# Design review: a minibinder for a clostridial DNA alkylation repair protein

The target is a DNA alkylation repair protein from Clostridia.

Target sequence: MLKDSMQRTDLDRIKRLIINKSWWDSVDSLANIIGILCAKYPELVQNHILSWAESENIWLVRISVLFQLKYKENTDRELLKLIILKNTNNKEFFITKAFGWALREYSMTNKEWVKLFLESNTLQSLSVREASKYL

Starting binder sequence: NNMTAEELLNALERVGKRYTQTEMETGDEEKLARLVAEYRELLEMAMAAEGLTAEQQERLRYYAAMAKDMEFH

Predicted starting complex, target first:
């Protein structure tokens, strides 16, 4: 995979792959690629990621939650909070699970922020249990 | 037992809903483990079935994705 040669225009091609359900089992690998792309071209967050967070396509929503999964200390935690809280009423299993995964991963970098986030907000119990695994 | 592909897919839907409900409501680990085991057996049978329509293949892919996420902590 030639991640370092990717351009900002490749995001539209990746979005089409996500929308075509035949690529579903690669969606999480695509989230990592999109994370690399958004780190290189931060404007893609405002131009694309925020709209994906409001999509009816559950896989676009899931990617909007997971694209920062490997960012560690570079995680935009206010953005993560915003995206999760926009979708807190969505009971879709793959979205609920994504909240838990993203928060669990970030808790390895900033445990206290994740503890406070979970105390201050109401999420589906699946998300809370997954997010709390290492707390 | 000689379940049809449609019967297996419908069973996967029912067990998957029971799993999701249990996760959302209680998180009862022993009940979840039994549901995962049942789901995996149904999934293996469904994946071995032949002659699935395109619609059935898409449903099967969704259920396989769910099984993967059931293993994820």

All structures and outcomes described here are computed predictions, and none has been checked by experiment.

## The binder's C-terminal end and helix 1

The first design makes the substitution H73->N in the starting binder and ranks about the same, so the start remains the template. The starting binder cannot be placed on the target with confidence, and the new N73 only grazes the target's R104 and K133.

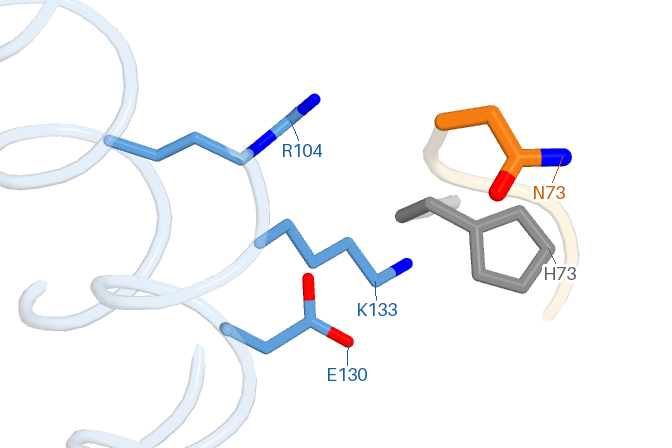
H73->N near target R104, E130 and K133, with the old side chain in gray, the new one in orange and target residues in blue. In every panel, a dashed line is a polar contact in that particular model; the text counts only contacts that most of the models share.

K68->H, in helix 3, leaves the ranking essentially unchanged and is not kept. The histidine finds no lasting partner on the target.

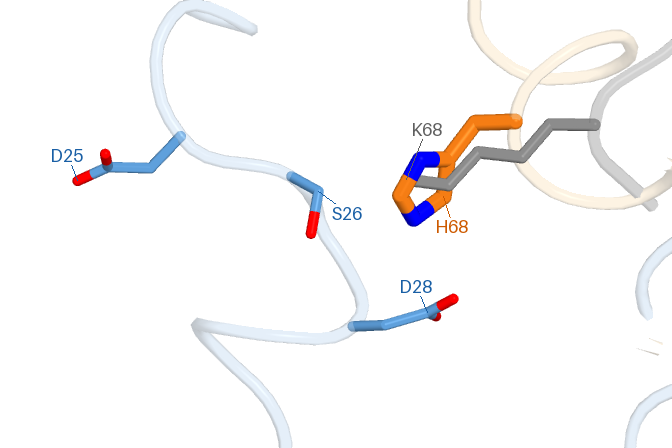
K68->H near target D25, S26 and D28.

The next design combines K68->H and H73->N with T20->V and E23->M in helix 1. It is predicted to bind better and becomes the template. The binder's V20 rests against target F93, and the backbone of M23 hydrogen-bonds to target R129. H68 lies against target D25 and bonds to its backbone, while N73 meets target W101.

Neither C-terminal substitution helps alone, which suggests that the more hydrophobic helix 1 matters. The four may also act together, so none can be credited individually.

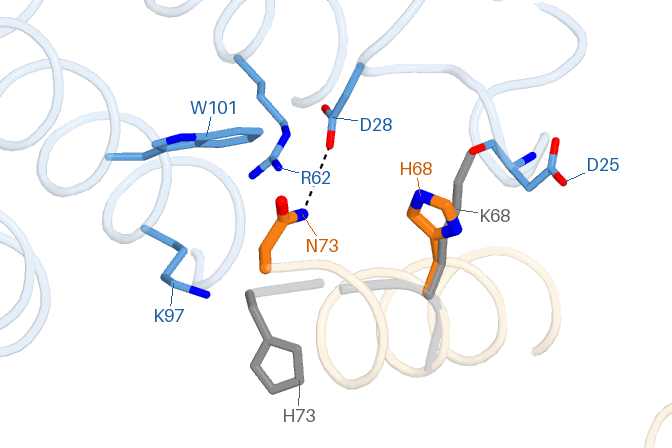
H73->N and K68->H near target D25, D28, R62, K97 and W101, with the old binder overlaid on the new pose.

## Positions across the binder's three helices

E58->A, in helix 3, is expected to hurt and is dropped. Neither side chain holds a steady target contact here, so any effect appears indirect. Binder M23 and T26 gain contacts, but M24 leaves target R129 and H68 loses its bond to the backbone of target D25.

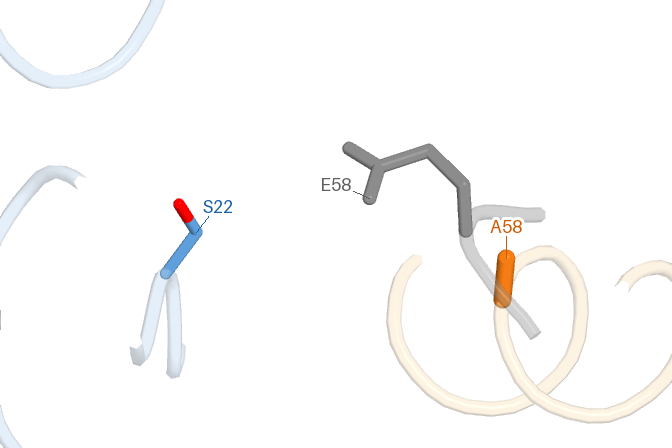
E58->A near target S22.

With N10->D in helix 1, predicted binding holds roughly level and the template stays. Neither residue engages the target, which may be why the added charge matters little.

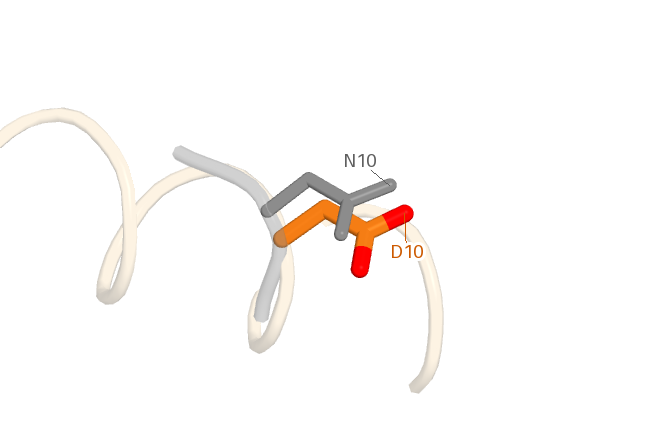
N10->D, with no target residue close enough to show.

Y39->H, in helix 2, is predicted to boost binding greatly and is carried forward. Position 39 has no stable contact with the target before or after, yet helix 1 sits differently. Its Y19 now meets target F93 and its M23 reaches target L126 and E130, while M24 gives up packing against target S125 and R129. The smaller ring may alter how the binder's helices settle together, but direct contacts do not explain the gain.

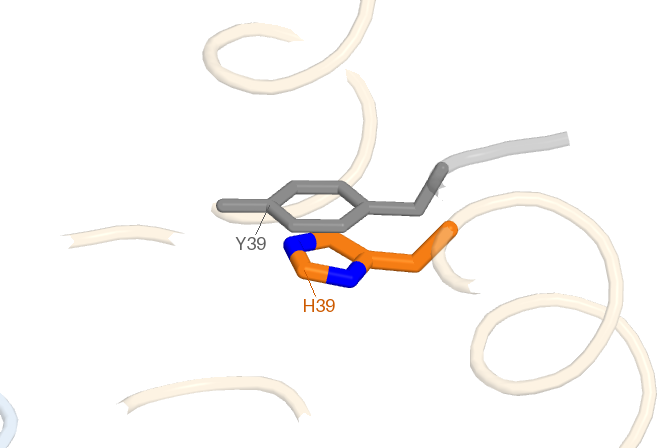
Y39->H, with no target residue near enough to draw.

## Around target L126, R129, K21 and F93

The design with M23->L ranks worse, and methionine stays. In the template, M23 spans target K97, L126 and E130. Leucine keeps only L126 of these, although its backbone bonds to target R129, and neighboring M24 loses its backbone bond to target S125. A long, flexible side chain seems to cover this surface better than a shorter, branched one.

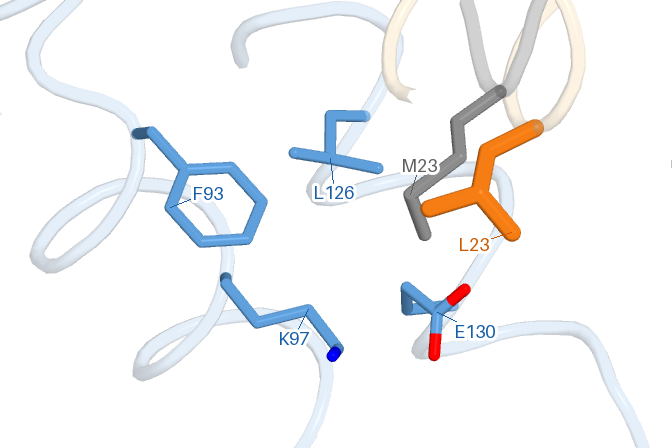
M23->L among target F93, K97, L126 and E130.

M24->W is computed to be about neutral and is not adopted. Like methionine, tryptophan lies against target L126 and makes a backbone bond to target S125. It adds packing with target K91 and Q124 and a backbone bond to R129, so touching more of the target is not sufficient here.

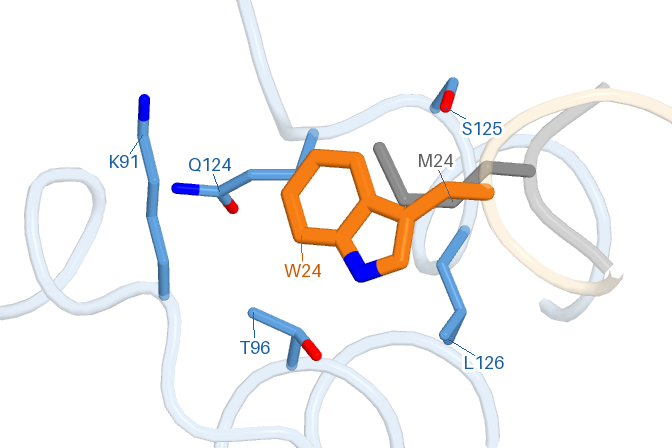
M24->W beside target K91, T96, Q124, S125 and L126.

Together, D28->A in a binder loop and Q57->Y, E58->T and R61->L in helix 3 rank far worse, and all are discarded. In this template E58 forms a salt bridge with target K21, which the short, neutral threonine cannot replace. L61 only brushes target W24, and binder positions 28 and 57 have no steady contact either way.

The binder also shifts. Despite some new packing, its Y19 leaves target F93 and its M23 leaves target E130. The lost charge pair is a plausible contributor, but this design does not isolate it.

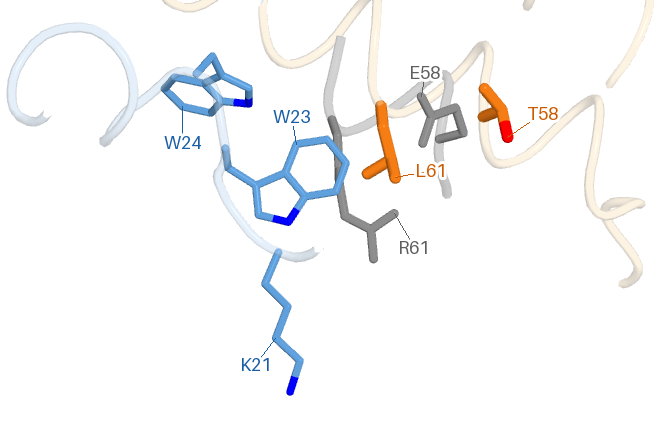
R61->L and E58->T near target K21, W23 and W24.

G27->P, in the loop after helix 1, is predicted to diminish binding and is left out. Proline presses against target R129, which glycine only skims, but two backbone hydrogen bonds disappear: binder M24 to target S125, and binder T26 to target R129. Proline's rigid ring may keep the loop from adopting the shape those bonds need.

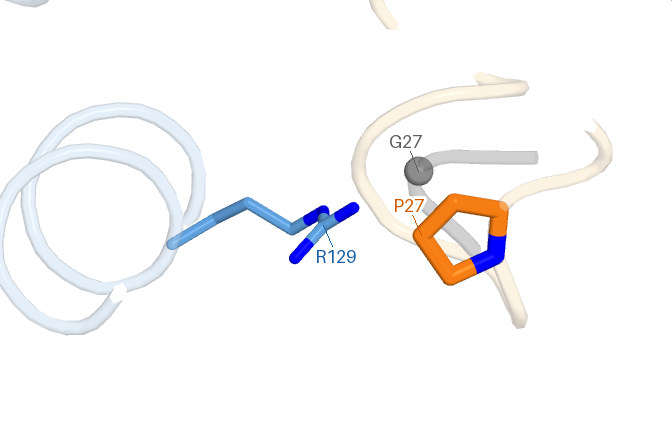
G27->P beside target R129.

A design carrying V20->K, M23->F, A64->V and D69->W is computed to be highly unfavorable, and the template stands. The binder can no longer be placed reliably. In the template, V20 touches target F93, M23 lies across target K97, L126 and E130, and A64 meets target W24. D69 forms salt bridges with target R62 and K97, despite the like charge of target D28 nearby. Putting a charge against a phenylalanine and replacing a paired acid with a bulky ring could both be costly, but the four effects cannot be separated.

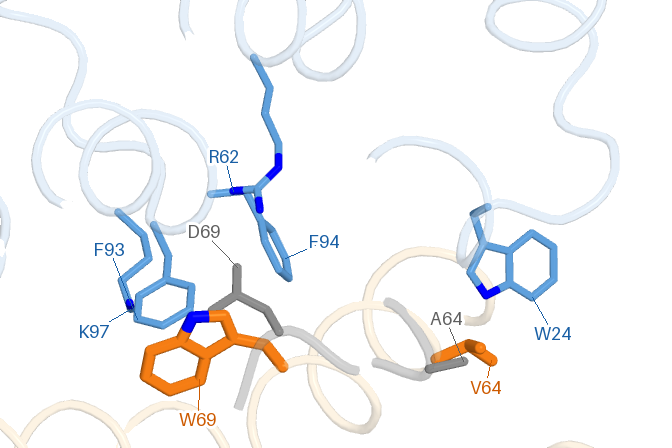
D69->W and A64->V with target W24, R62, F93, F94 and K97.

## Around target W24 and D28

M47->E, in helix 2, is expected to help and joins the template. Neither residue makes steady contact with the target. The only contact change is that binder M24 trades its backbone bond to target S125 for packing, which leaves the improvement unexplained.

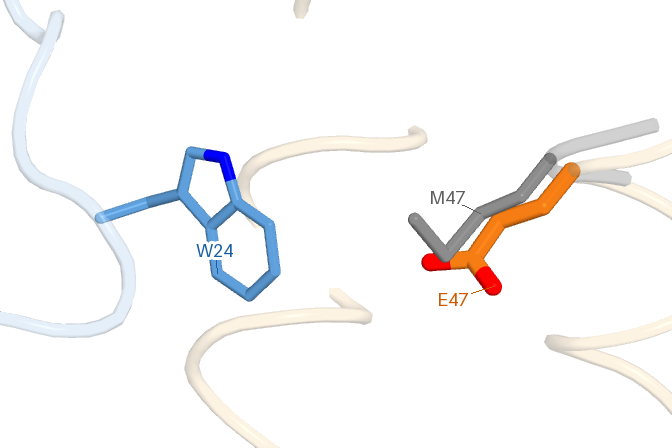
M47->E near target W24.

With N73->L, the binder is predicted to bind far worse, so asparagine is retained. Leucine preserves the packing against target W101 and the backbone bond to target R104, but its side chain cannot hydrogen-bond to target D28. Some packing is gained elsewhere, while the losses include binder D69's salt bridge with target K97 and A64's contact with target W24. The likely lesson is that this acidic spot needs a polar partner.

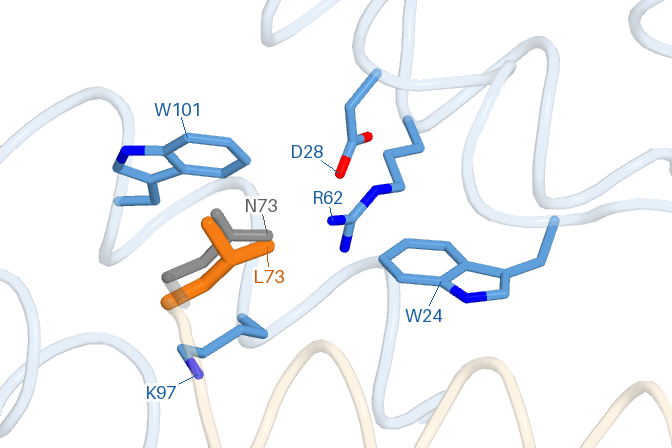
N73->L among target W24, D28, R62, K97 and W101.

A64->F, in helix 3, ranks worse and is set aside. Alanine sits against target W24, whereas the much larger phenylalanine hardly touches it. The ring apparently finds no good fit there, and new packing between binder H68 and target D25 does not compensate.

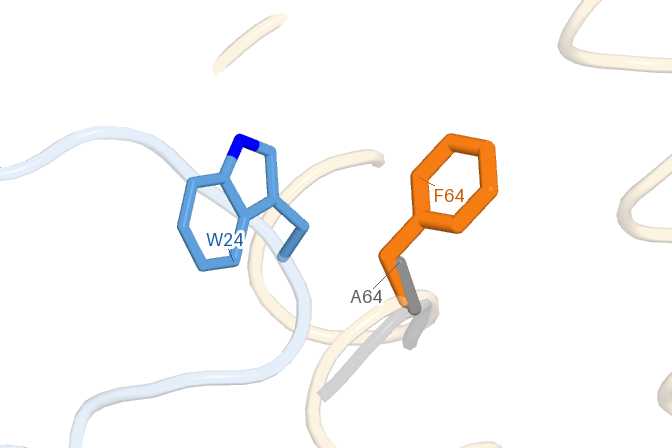
A64->F beside target W24.

## The target's S125 to E130 and E92 to K97 stretches

M24->N is computed to be favorable and enters the template. Methionine's packing against target S125 and L126 gives way to hydrogen bonds from the asparagine side chain to the backbone of both. Elsewhere, binder M23 gains packing with target R129, and D69 picks up target F94 while losing its salt bridge with K97. Since the larger tryptophan made little difference, well-placed hydrogen bonds seem worth more than bulk at this position.

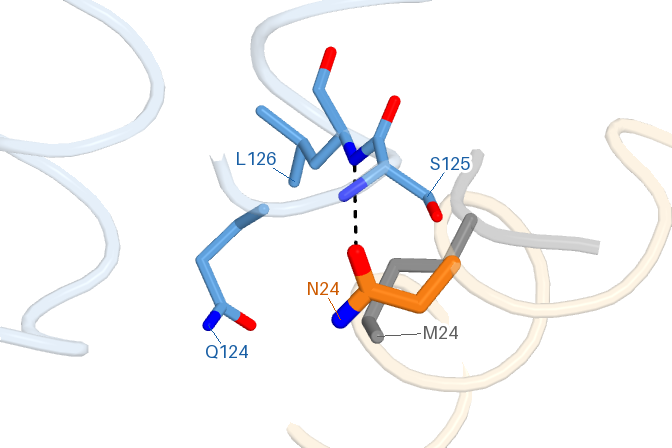
M24->N beside target Q124, S125 and L126.

Combining M23->E, E58->D, Y62->E and A65->R is predicted to diminish binding sharply, and none is kept. Binder E23 gains a salt bridge with target R129 but sits close to the negatively charged target E130. Similarly, E62 replaces tyrosine's hydrogen bond and packing with target E92 by placing acid beside acid. The shorter D58 loses target K21, while R65 keeps target F94 and adds W59. Charge repulsion and the lost salt bridge probably outweigh the gains, though their shares are unknown.

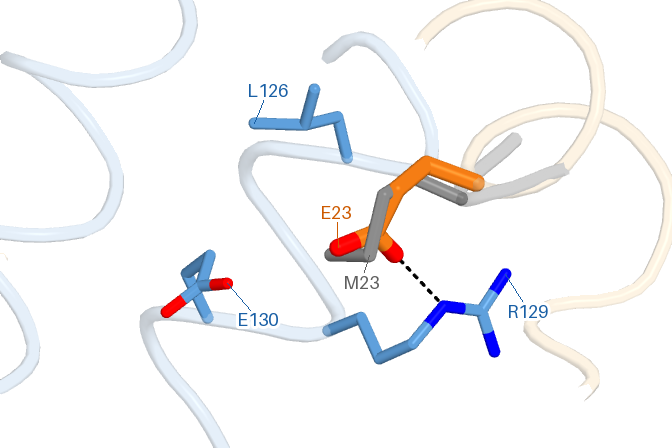
M23->E near target L126, R129 and E130.

D69->S, in helix 3, is expected to hurt, so aspartate remains. Serine hydrogen-bonds to target K97 and still touches F93, but it gives up the salt bridge with target R62 and the packing against F94 and K97. Binder N73 also loses its bond to target D28. A neutral hydroxyl appears to be a poor replacement for a negative charge beside these basic residues.

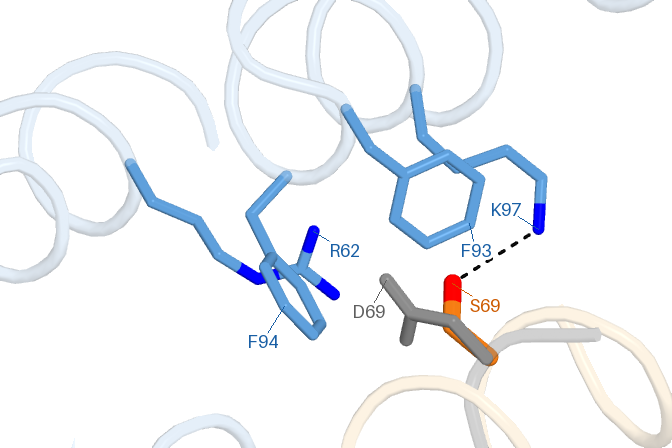
D69->S among target R62, F93, F94 and K97.

## The whole interface

The best design carries T20->V, E23->M, M24->N, Y39->H, M47->E, K68->H and H73->N. It ranks far better than the start, and its interface is predicted with confidence.

Final binder sequence: NNMTAEELLNALERVGKRYVQTMNETGDEEKLARLVAEHRELLEMAEAAEGLTAEQQERLRYYAAMAHDMEFN

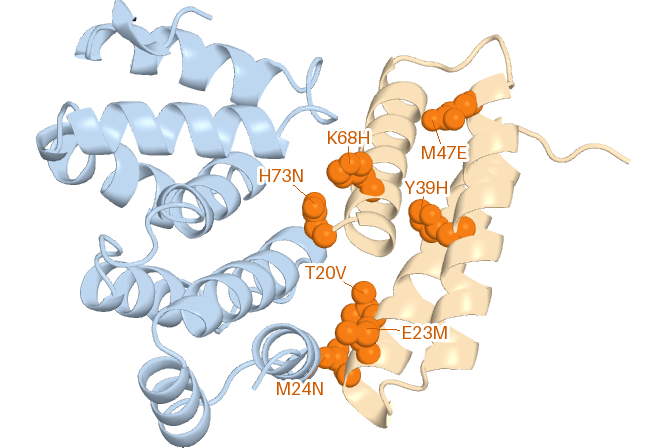
The final complex, with the target in pale blue, the binder in pale orange and side chains that differ from the start as orange spheres.

The predictions favor a binder that covers the target's F93, F94 and L126 with nonpolar and aromatic side chains. Y19, V20 and a flexible M23 supply these from helix 1, and Y62, A65 and M66 from helix 3.

Around that center, they favor matched polar partners. Asparagine at binder position 24 bonds to the backbone of target S125 and L126, and asparagine at 73 bonds to target D28 while resting on W101. Glutamate at 58 reaches target K21, aspartate at 69 pairs with target R62, and tyrosine at 62 bonds to target E92. The binder's H39 and E47 are also favored, although neither has a steady target contact.

The predictions disfavor leucine at binder position 23 or 73, proline at 27, alanine at 58, phenylalanine at 64 and serine at 69. With less certainty, because the evidence comes from combined substitutions, they also argue against a charge at position 20 and against acids facing the target's E92 or E130.